# Designing a minibinder against RNA 2',3'-cyclic phosphodiesterase

The target is a bacterial RNA 2',3'-cyclic phosphodiesterase.

Target sequence: MRLFIAIELPEPLKDRLERLKTNLPGATWTRRDTYHLTLRFLGDDIAEARLPELRAALAAVQMPAFDVTLRGVGRFPPQTRRPARVLWVGITPNPPLPRLYRAVENAVTGLGFPADDHDFSGHITLARFKSTQPEPSVEAFLKHHADFRADPFPAGAFHLFSSALTPQGARYAALAEFPLTFA

Starting binder: QKPDDEPLAALLADLITTDEDAKYFREYLKKRGLSSNFPFGFFPSEEAIKFFDDFYEFYQAQKKKEAQ

Folding the sequences together gives this model.
């Protein structure tokens, strides 16, 4: 199974992200029903027999719910001389989000999944490119949307997702939901 | 900590979205002598950026051959 752990977005926020879509050469835009804030990608060939241990370890993650604010747009890689791979929306600095990431990381590394030893600030993927050449329209897009922001939304849960890869893109199924606590 | 480097781990996981992507990615891993799993050591680094530049050169070359 192809599995990942993520926070879902509310419907009004997905509508805000849809308004960013434009004609941009080479871009494959994220489908509206697949917007998410990834906490951890687990891998492609995970045995279904591992689901009970994953559910148990992730259910032990407990922390207060927190607000998330989307702000700004960016690209990966950041060097404009390279072909863009991803366009993203950023997240305003938010200490609870890296704490949740780290708690999820500790849970899955305790099960033997490889450690991710980089810092986390989160993002939402808007578009992907398979181009071998830089596209100047990417820089215009980033400049035009440099001041993008949305109203805060509550992160009240995170999910374990399966991903099915199809000719039309990824299809997600929520395998489990892990509520955060409300005061 | 380096918050500006964080997006790469999640972004690398997001790049493979179609069954065709997965097919060519596994073929490219084999060509490189790498495991069939996503290489975890390709976190935000110049090596990861170069790996995906080279992968998409391979991807586009395969697509061109299949279109002929």
């Amino acid at each position: 199974m192809r599995l990942f752990i993520a926070i879902e977005l509310p419907e009004p926020l997905k509508d805000r992200l849809e308004r960013l879509k434009t004609n941009l050469p080479g871009a494959t835009w994220t489908r509206r029903d697949t917007y998410h804030l990834t906490l951890r990608f687990l891998g492609d060939d995970i045995a279904e027999a591992r689901l009970p241990e994953l559910r148990a370890a992730l259910a032990a993650v407990q922390m207060p719910a927190f607000d998330v604010t989307l702000r700004g747009v960016g690209r990966f890689p950041p060097q404009t001389r390279r072909p863009a791979r991803v366009l993203w929306v950023g997240i305003t600095p938010n200490p609870p989000l890296p704490r949740l990431y780290r708690a999820v990381e500790n849970a899955v590394t305790g099960l033997g999944f490889p450690a991710d030893d980089h810092d986390f600030s989160g993002h939402i993927t808007l578009a992907r490119f398979k181009s071998t050449q830089p596209e100047p329209s990417v820089e215009a897009f980033l400049k035009h949307h440099a001041d993008f922001r949305a109203d805060p939304f509550p992160a009240g849960a995170f999910h374990l997702f399966s991903s099915a890869l199809t000719p039309q893109g990824a299809r997600y199924a929520a395998l489990a939901e892990f509520p955060l606590t409300f005061a | 900590q380096k918050p500006d480097d964080e997006p790469l781990a999640a972004l690398l996981a997001d790049l493979i979205t179609t069954d065709e992507d997965a097919k060519y990615f596994r073929e490219y891993l084999k060509k490189r002598g790498l495991s069939s799993n996503f290489p975890f050591g390709f976190f935000p680094s110049e090596e990861a950026i170069k790996f995906f530049d080279d992968f998409y050169e391979f991807y586009q070359a395969q697509k061109k051959k299949e279109a002929q």

Every structure and outcome described here is a computer prediction, and none comes from an experiment.

## The binder's loops and the start of helix 2

The first step applies D19G+N37Y+F38Y to the binder. D19 opens helix 2, sharing a backbone hydrogen bond with target T166 and resting against T166 and P167. In the long loop before helix 3, N37 grazes target D45 and F38 has no stable partner. The modelled interface deteriorates sharply, and no reliable complex emerges. Glycine may loosen the helix, but the tyrosines could equally be responsible.

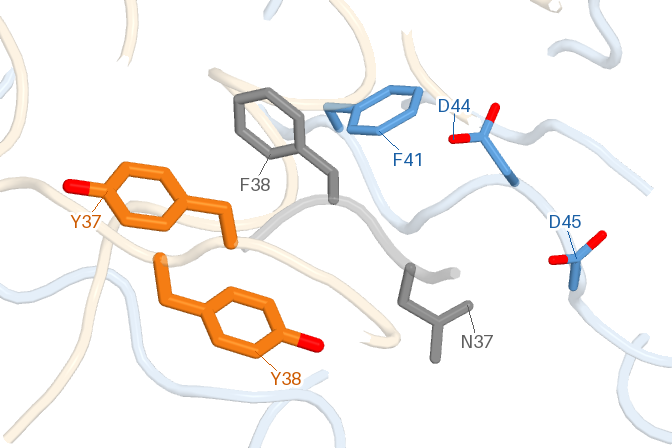
F38Y and N37Y, laid onto the earlier pose near target F41, D44 and D45, with old side chains gray, new ones orange and target residues blue. Here and below, any dashes link polar atoms that lie close in one sampled model; some don't hold up in repeat predictions, and the text doesn't count them.

The next step tries D19P alone, at the same contact with target T166 and P167. It is predicted to be beneficial and enters the working design. The backbone hydrogen bond goes, but the proline packs against target L165 as well as T166 and P167, and binder T18 reaches P167. Proline suits the first turn of a helix, and its ring probably complements this largely nonpolar patch.

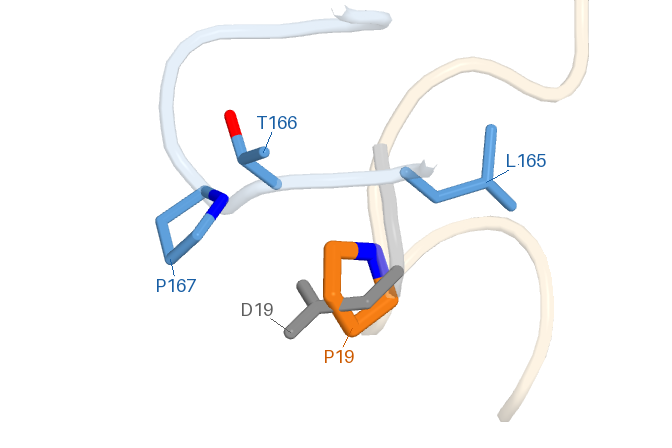
D19P beside target L165, T166 and P167.

T17I+P19Y+Y56W replaces that proline, along with T17, which leans on target R128 and hydrogen-bonds backbone to backbone with A170, and Y56, which lies against target R85 and K130. The set is predicted to be strongly deleterious, leaving the binder's placement uncertain. All the new side chains are larger, so crowding is plausible.

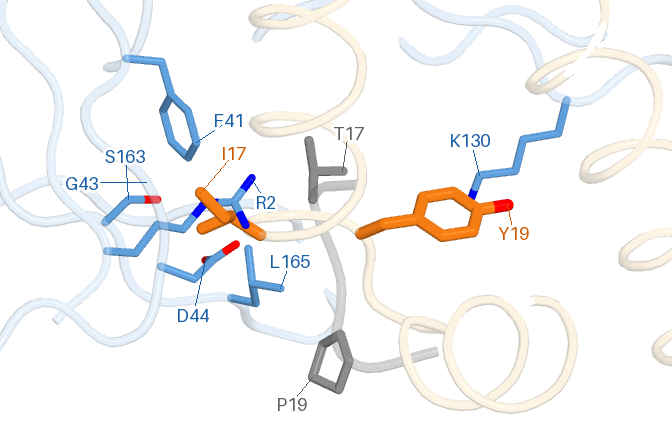
T17I and P19Y, laid onto the earlier pose, with target residues including R2, K130 and L165.

I16M alters a residue in the turn after helix 1 whose backbone hydrogen-bonds to target R2. This is predicted to diminish binding greatly, and no dependable pose remains. Methionine could offer the same backbone bond, so the contacts do not explain the loss. Perhaps the branched isoleucine holds the turn in shape.

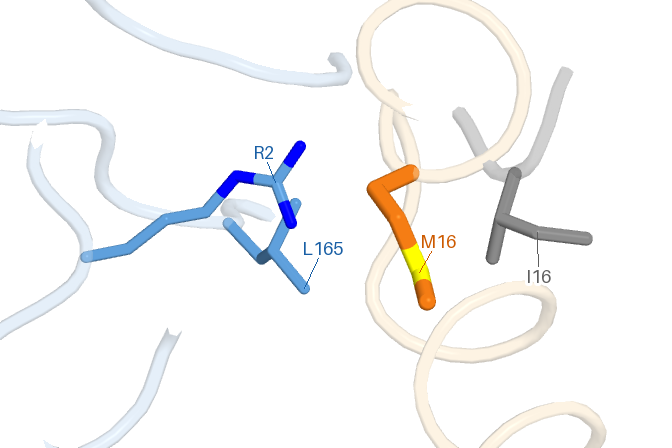
I16M beside target R2 and L165.

E6D+D14E+T17I+D21E resizes acidic residues and revisits T17, beside target R128 and A170. Binder E6 hydrogen-bonds to target H123, D14 bonds to T125 and pairs with R128, and D21 forms a salt bridge with K130. The modelled interface deteriorates so far that the binder has no credible position. Charges are preserved, which suggests trouble with side-chain reach or with the isoleucine.

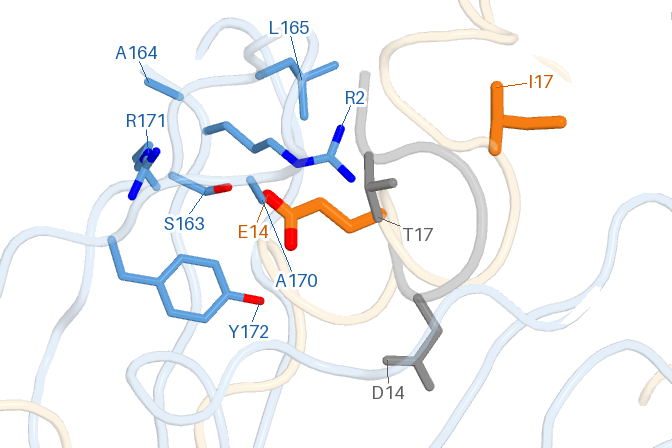
D14E and T17I, laid onto the earlier pose, with target residues including R2, L165, A170 and Y172.

## The N-terminal tail and the turn after helix 1

Q1V changes the tip of the binder, which only brushes the target around W88, I91 and S121. The substitution is predicted to be deleterious. Valine settles against target G90, I91, P93 and S121, and binder K2 gains a backbone hydrogen bond to S121. These additions leave the decline unexplained, and show that extra contacts need not mean a better design.

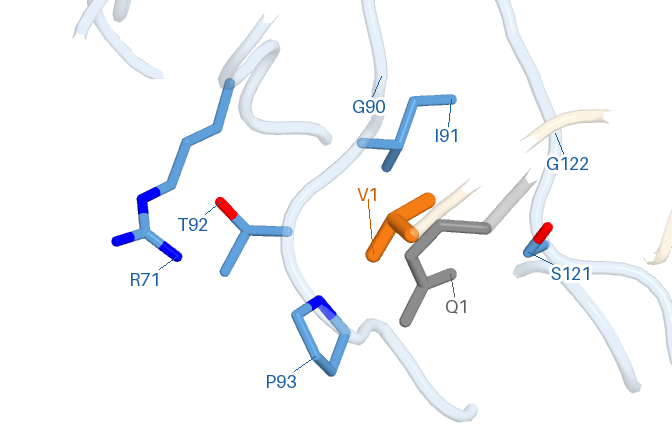
Q1V among target residues including G90, I91, P93 and S121.

In E6K+L12W+T18S+P19V, binder E6 starts out bonded to target H123, L12 just reaches R2, T18 touches P167, and P19 covers L165 to P167. The step is predicted to diminish binding severely, with no trustworthy pose. Losing the proline may matter, but so may the charge reversal or the bulky tryptophan.

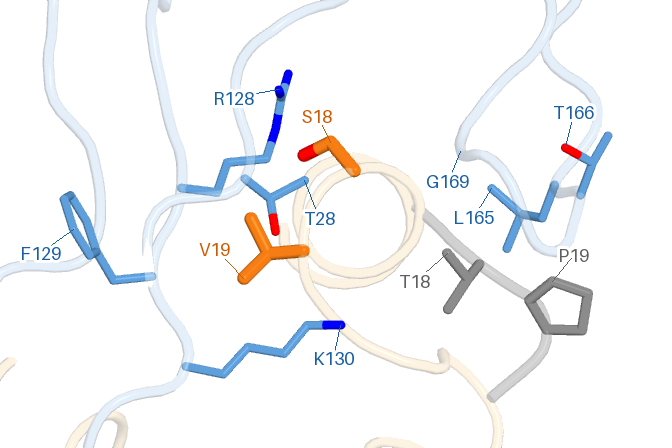
P19V and T18S, laid onto the earlier pose, with target residues including K130, L165 and T166.

D4K+T17Q+I49A involves D4, which lies on target F76, T17 at target R128 and A170, and I49 of helix 3, which covers target F76, P77 and R82. The modelled interface improves, and all three substitutions are carried forward. K4 only skims target D119, Q17 retains the threonine's contacts, and A49 keeps P77 and R82. Binder T18 now touches target T166, and binder E46 forms salt bridges with target R81 and R82. The smaller alanine may let helix 3 settle nearer those arginines, though no substitution is tested separately.

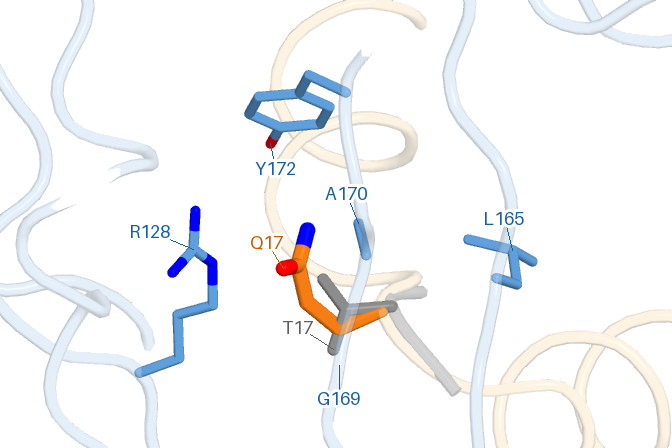
T17Q with target R128, L165, G169, A170 and Y172.

## Helices 1 and 3 against the target's basic residues

A9I+Q17L+E46Y+Y56D replaces A9, which grazes target F41, Q17 at target R128 and A170, E46 with its bridges to target R81 and R82, and Y56 against target R85 and K130. It is predicted to be highly deleterious, and the complex cannot be placed with confidence. Removing both the E46 charge and the Y56 ring may undermine helix 3.

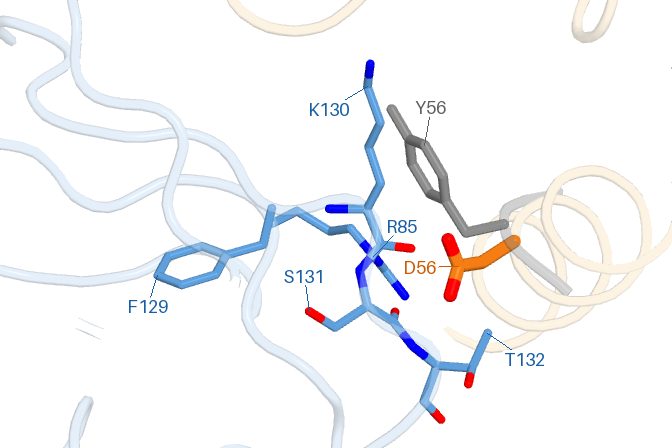
Y56D, laid onto the earlier pose, with target R85 and F129 to T132.

D14Y puts an aromatic ring where the aspartate hydrogen-bonds to target T125 and holds R128 through both a salt bridge and a backbone bond. The substitution is predicted to diminish binding. Tyrosine bonds to target T38 and H123 and still touches T125, but lets go of R128, which pairs with binder D21 instead. This polar site seems to prefer a carboxylate that can balance the arginine.

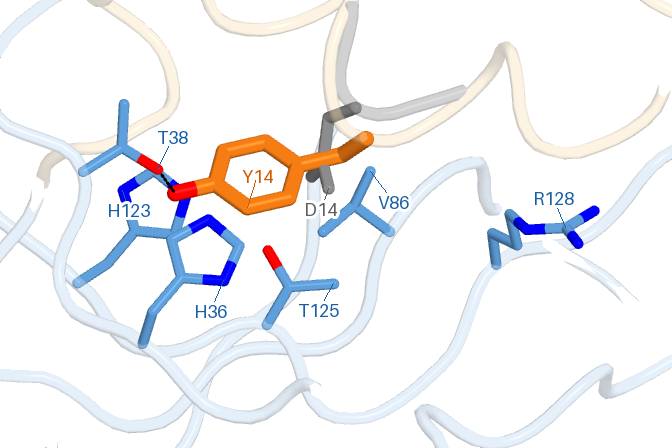
D14Y with target H36, T38, V86, H123, T125 and R128.

D21N+E46K+A49V+F52L affects the salt bridges from D21 to target K130 and from E46 to target R81 and R82. It also changes A49, on target P77 and R82, and F52, on target F76 and R85. The modelled interface deteriorates drastically and yields no convincing pose. Neutralizing one acid and reversing another probably suits this basic surface poorly, although the packing changes may contribute.

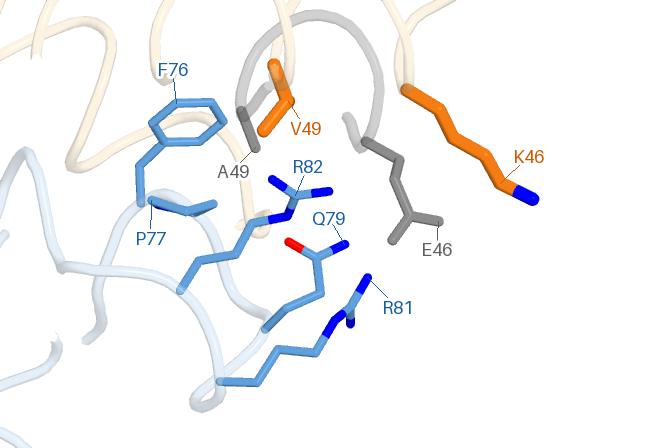
E46K and A49V, laid onto the earlier pose, with target F76, P77, Q79, R81 and R82.

## Helix 1, the long loop and the tail

The next step is P3G+A13F+F42G+S45Q. Binder P3 has no lasting contact, A13 touches target F41 and bonds to R2 through its backbone, F42 rests on target D116 to H118, and S45 skims target F76, P78 and Q79. The combination is predicted to boost binding and becomes the working design.

G3 remains free, while F13 extends over target R2, F4 and F41. G42 makes a backbone-to-backbone hydrogen bond with target D117, and Q45 packs on P78 and bonds to Q79. Binder F40 gains target R40, while binder T18 leaves T166. The new ring plausibly fills an aromatic site and the glycine may let the loop approach more closely, but their shares are unknown.

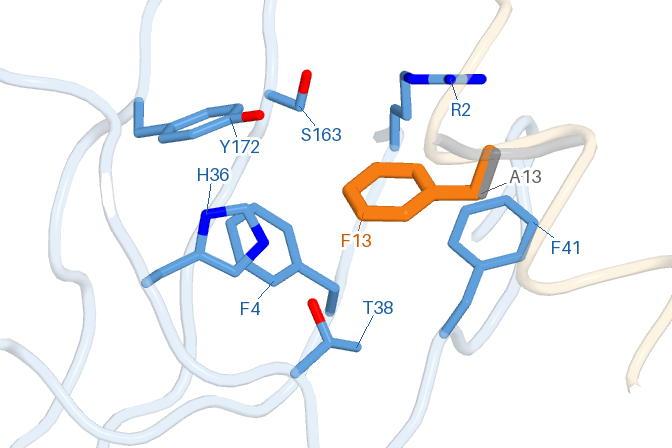
A13F among target residues including R2, F4, F41 and Y172.

P7L+Q17S+T18D+F38W changes P7 on target H118, Q17 at target R128 and A170, T18 on target P167, and F38, which now lies on target F41 and D44. The step is predicted to be strongly deleterious. The binder shifts: L7 meets target W88 and H123, S17 and D18 make only glancing contacts, and W38 has no steady partner. Binder D14 loses its packing on target T125 and its salt bridge to R128, which suggests that the changes dislodge an anchor they do not directly alter.

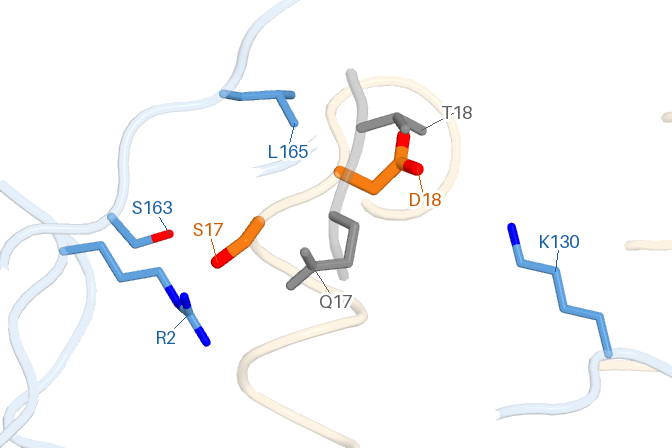
Q17S and T18D, with the old binder laid onto the new pose, near target R2, K130, S163 and L165.

D5K+D14E+E46D revisits that anchor at target T125 and R128. D5 only brushes target D119, and E46 now makes just light contact with target Q79 and R82. The set is predicted to be neutral and is not kept. K5 and D46 remain peripheral, while E14 preserves the bonds to T125 and R128 and adds one to target T38. Either acid appears workable here, so D14E alone is unlikely to explain the earlier decline with E6D+D14E+T17I+D21E.

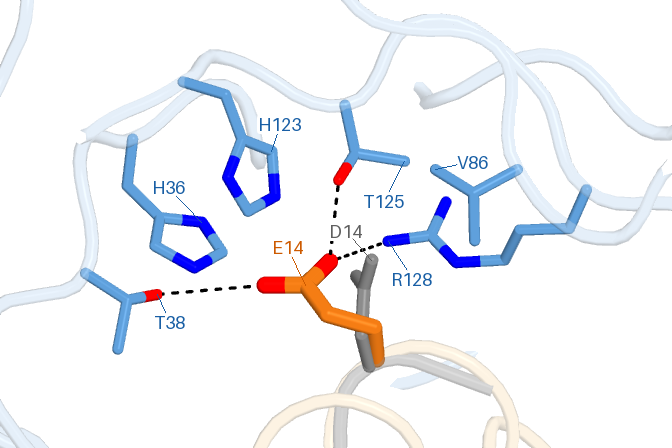
D14E with target H36, T38, V86, H123, T125 and R128.

E6V removes a charge from a tail residue that now rests on target F76. The modelled interface is essentially unchanged, and the working design retains E6. Valine packs on the same ring, and binder F38 picks up target G43. The contact probably needs only some hydrocarbon surface, which either side chain supplies.

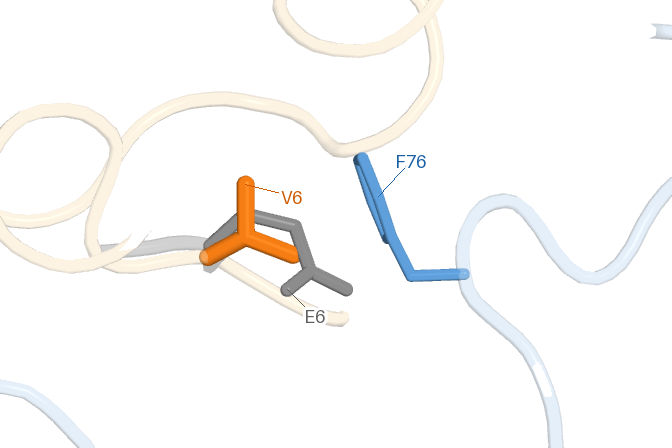
E6V beside target F76.

## Around target F41 and H118

F38D swaps an acid for the ring that lies on target F41 and D44. It is predicted to be deleterious. D38 holds no stable contact, binder F40 loses target R40 and D116, and binder E6 trades target F76 for H123. Lost aromatic packing and repulsion from target D44 may together unsettle the long loop.

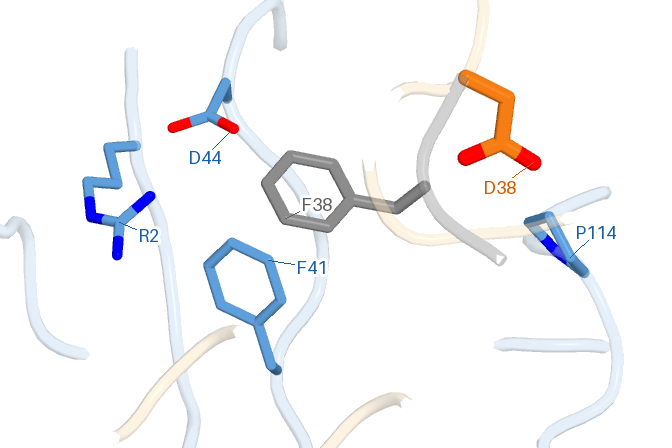
F38D with target R2, F41, D44 and P114.

A9F+F13A+P19K moves a phenylalanine along helix 1 and replaces the proline. A9 grazes target F41, F13 covers target R2, F4 and F41, and P19 sits on target L165 to P167. The step is predicted to diminish binding. F9 packs on target R40, F41, P114 and D116, but A13 keeps only F41 and K19 only L165. Binder F38 loses target F41 and D44, and binder F40 loses R40. The relocated ring seems to compete with the loop for the same surface, and giving up the proline may add to the cost.

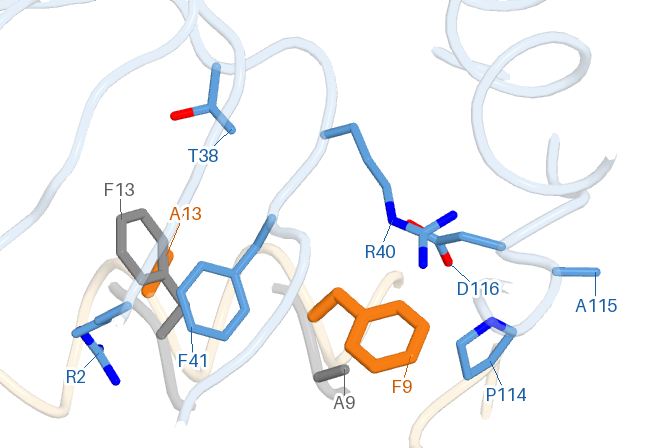
F13A and A9F with target residues including R2, R40, F41, P114 and D116.

K4E+P7S+Q45K changes K4, loosely near target D119 and S121, P7 on target H118, and Q45, which touches target P78 and bonds to Q79. The result is predicted to be neutral, so the working design stands. E4 stays marginal, S7 keeps H118 and hydrogen-bonds to target D116, and K45 merely brushes target F76. Binder D5 also engages target H118 and D119. Gains in the tail may offset the loss at position 45, or these edges may matter little.

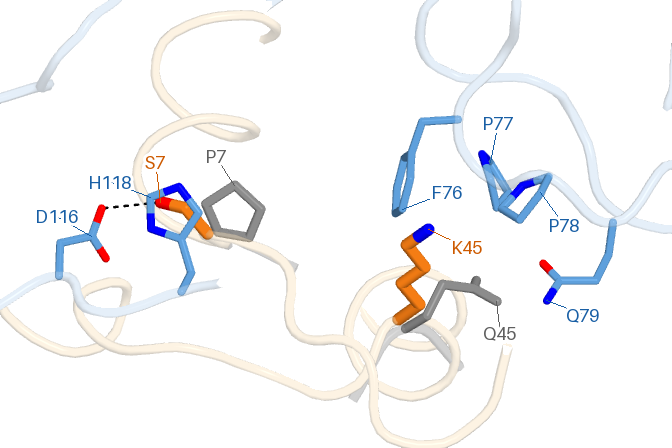
Q45K and P7S with target F76 to Q79, D116 and H118.

## The interface as a whole

The best design carries P3G+D4K+A13F+T17Q+D19P+F42G+S45Q+I49A. Its interface is modelled with confidence and is predicted to be far better than that of the starting binder.

Final binder: QKGKDEPLAALLFDLIQTPEDAKYFREYLKKRGLSSNFPFGGFPQEEAAKFFDDFYEFYQAQKKKEAQ

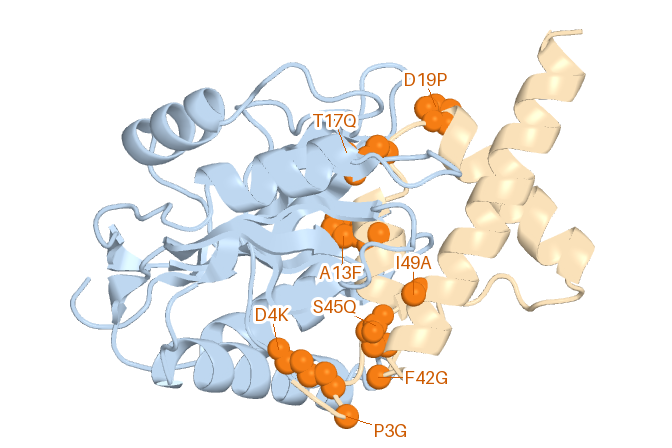
The final complex, with the target pale blue, the binder pale orange and side chains that differ from the start as orange spheres.

The predictions favor an acid at binder position 14, facing target T125 and R128, followed by a turn that keeps I16 and has proline at 19 against target L165 to P167. They also favor phenylalanines around target F41: F38 and F40 in the long loop and, on evidence from combined substitutions, F13 in helix 1.

Other preferences are less certain because they are never isolated. Glutamine at 17, glycine at 42 and alanine at 49 all arrive in beneficial groups. Binder D21 and D53 supply acids for target K130 and R82, while binder L11, L15, F52 and Y56 offer hydrophobic surface along target F76, R85, V86 and K130. Tail positions 4 to 6 and position 45 appear more tolerant.

The predictions argue against valine at 1, tyrosine at 14, methionine at 16 and aspartate at 38. More tentatively, they discourage branched hydrophobic residues at 17, replacing the proline at 19, and stripping acids from the face that meets the target's arginines and lysine.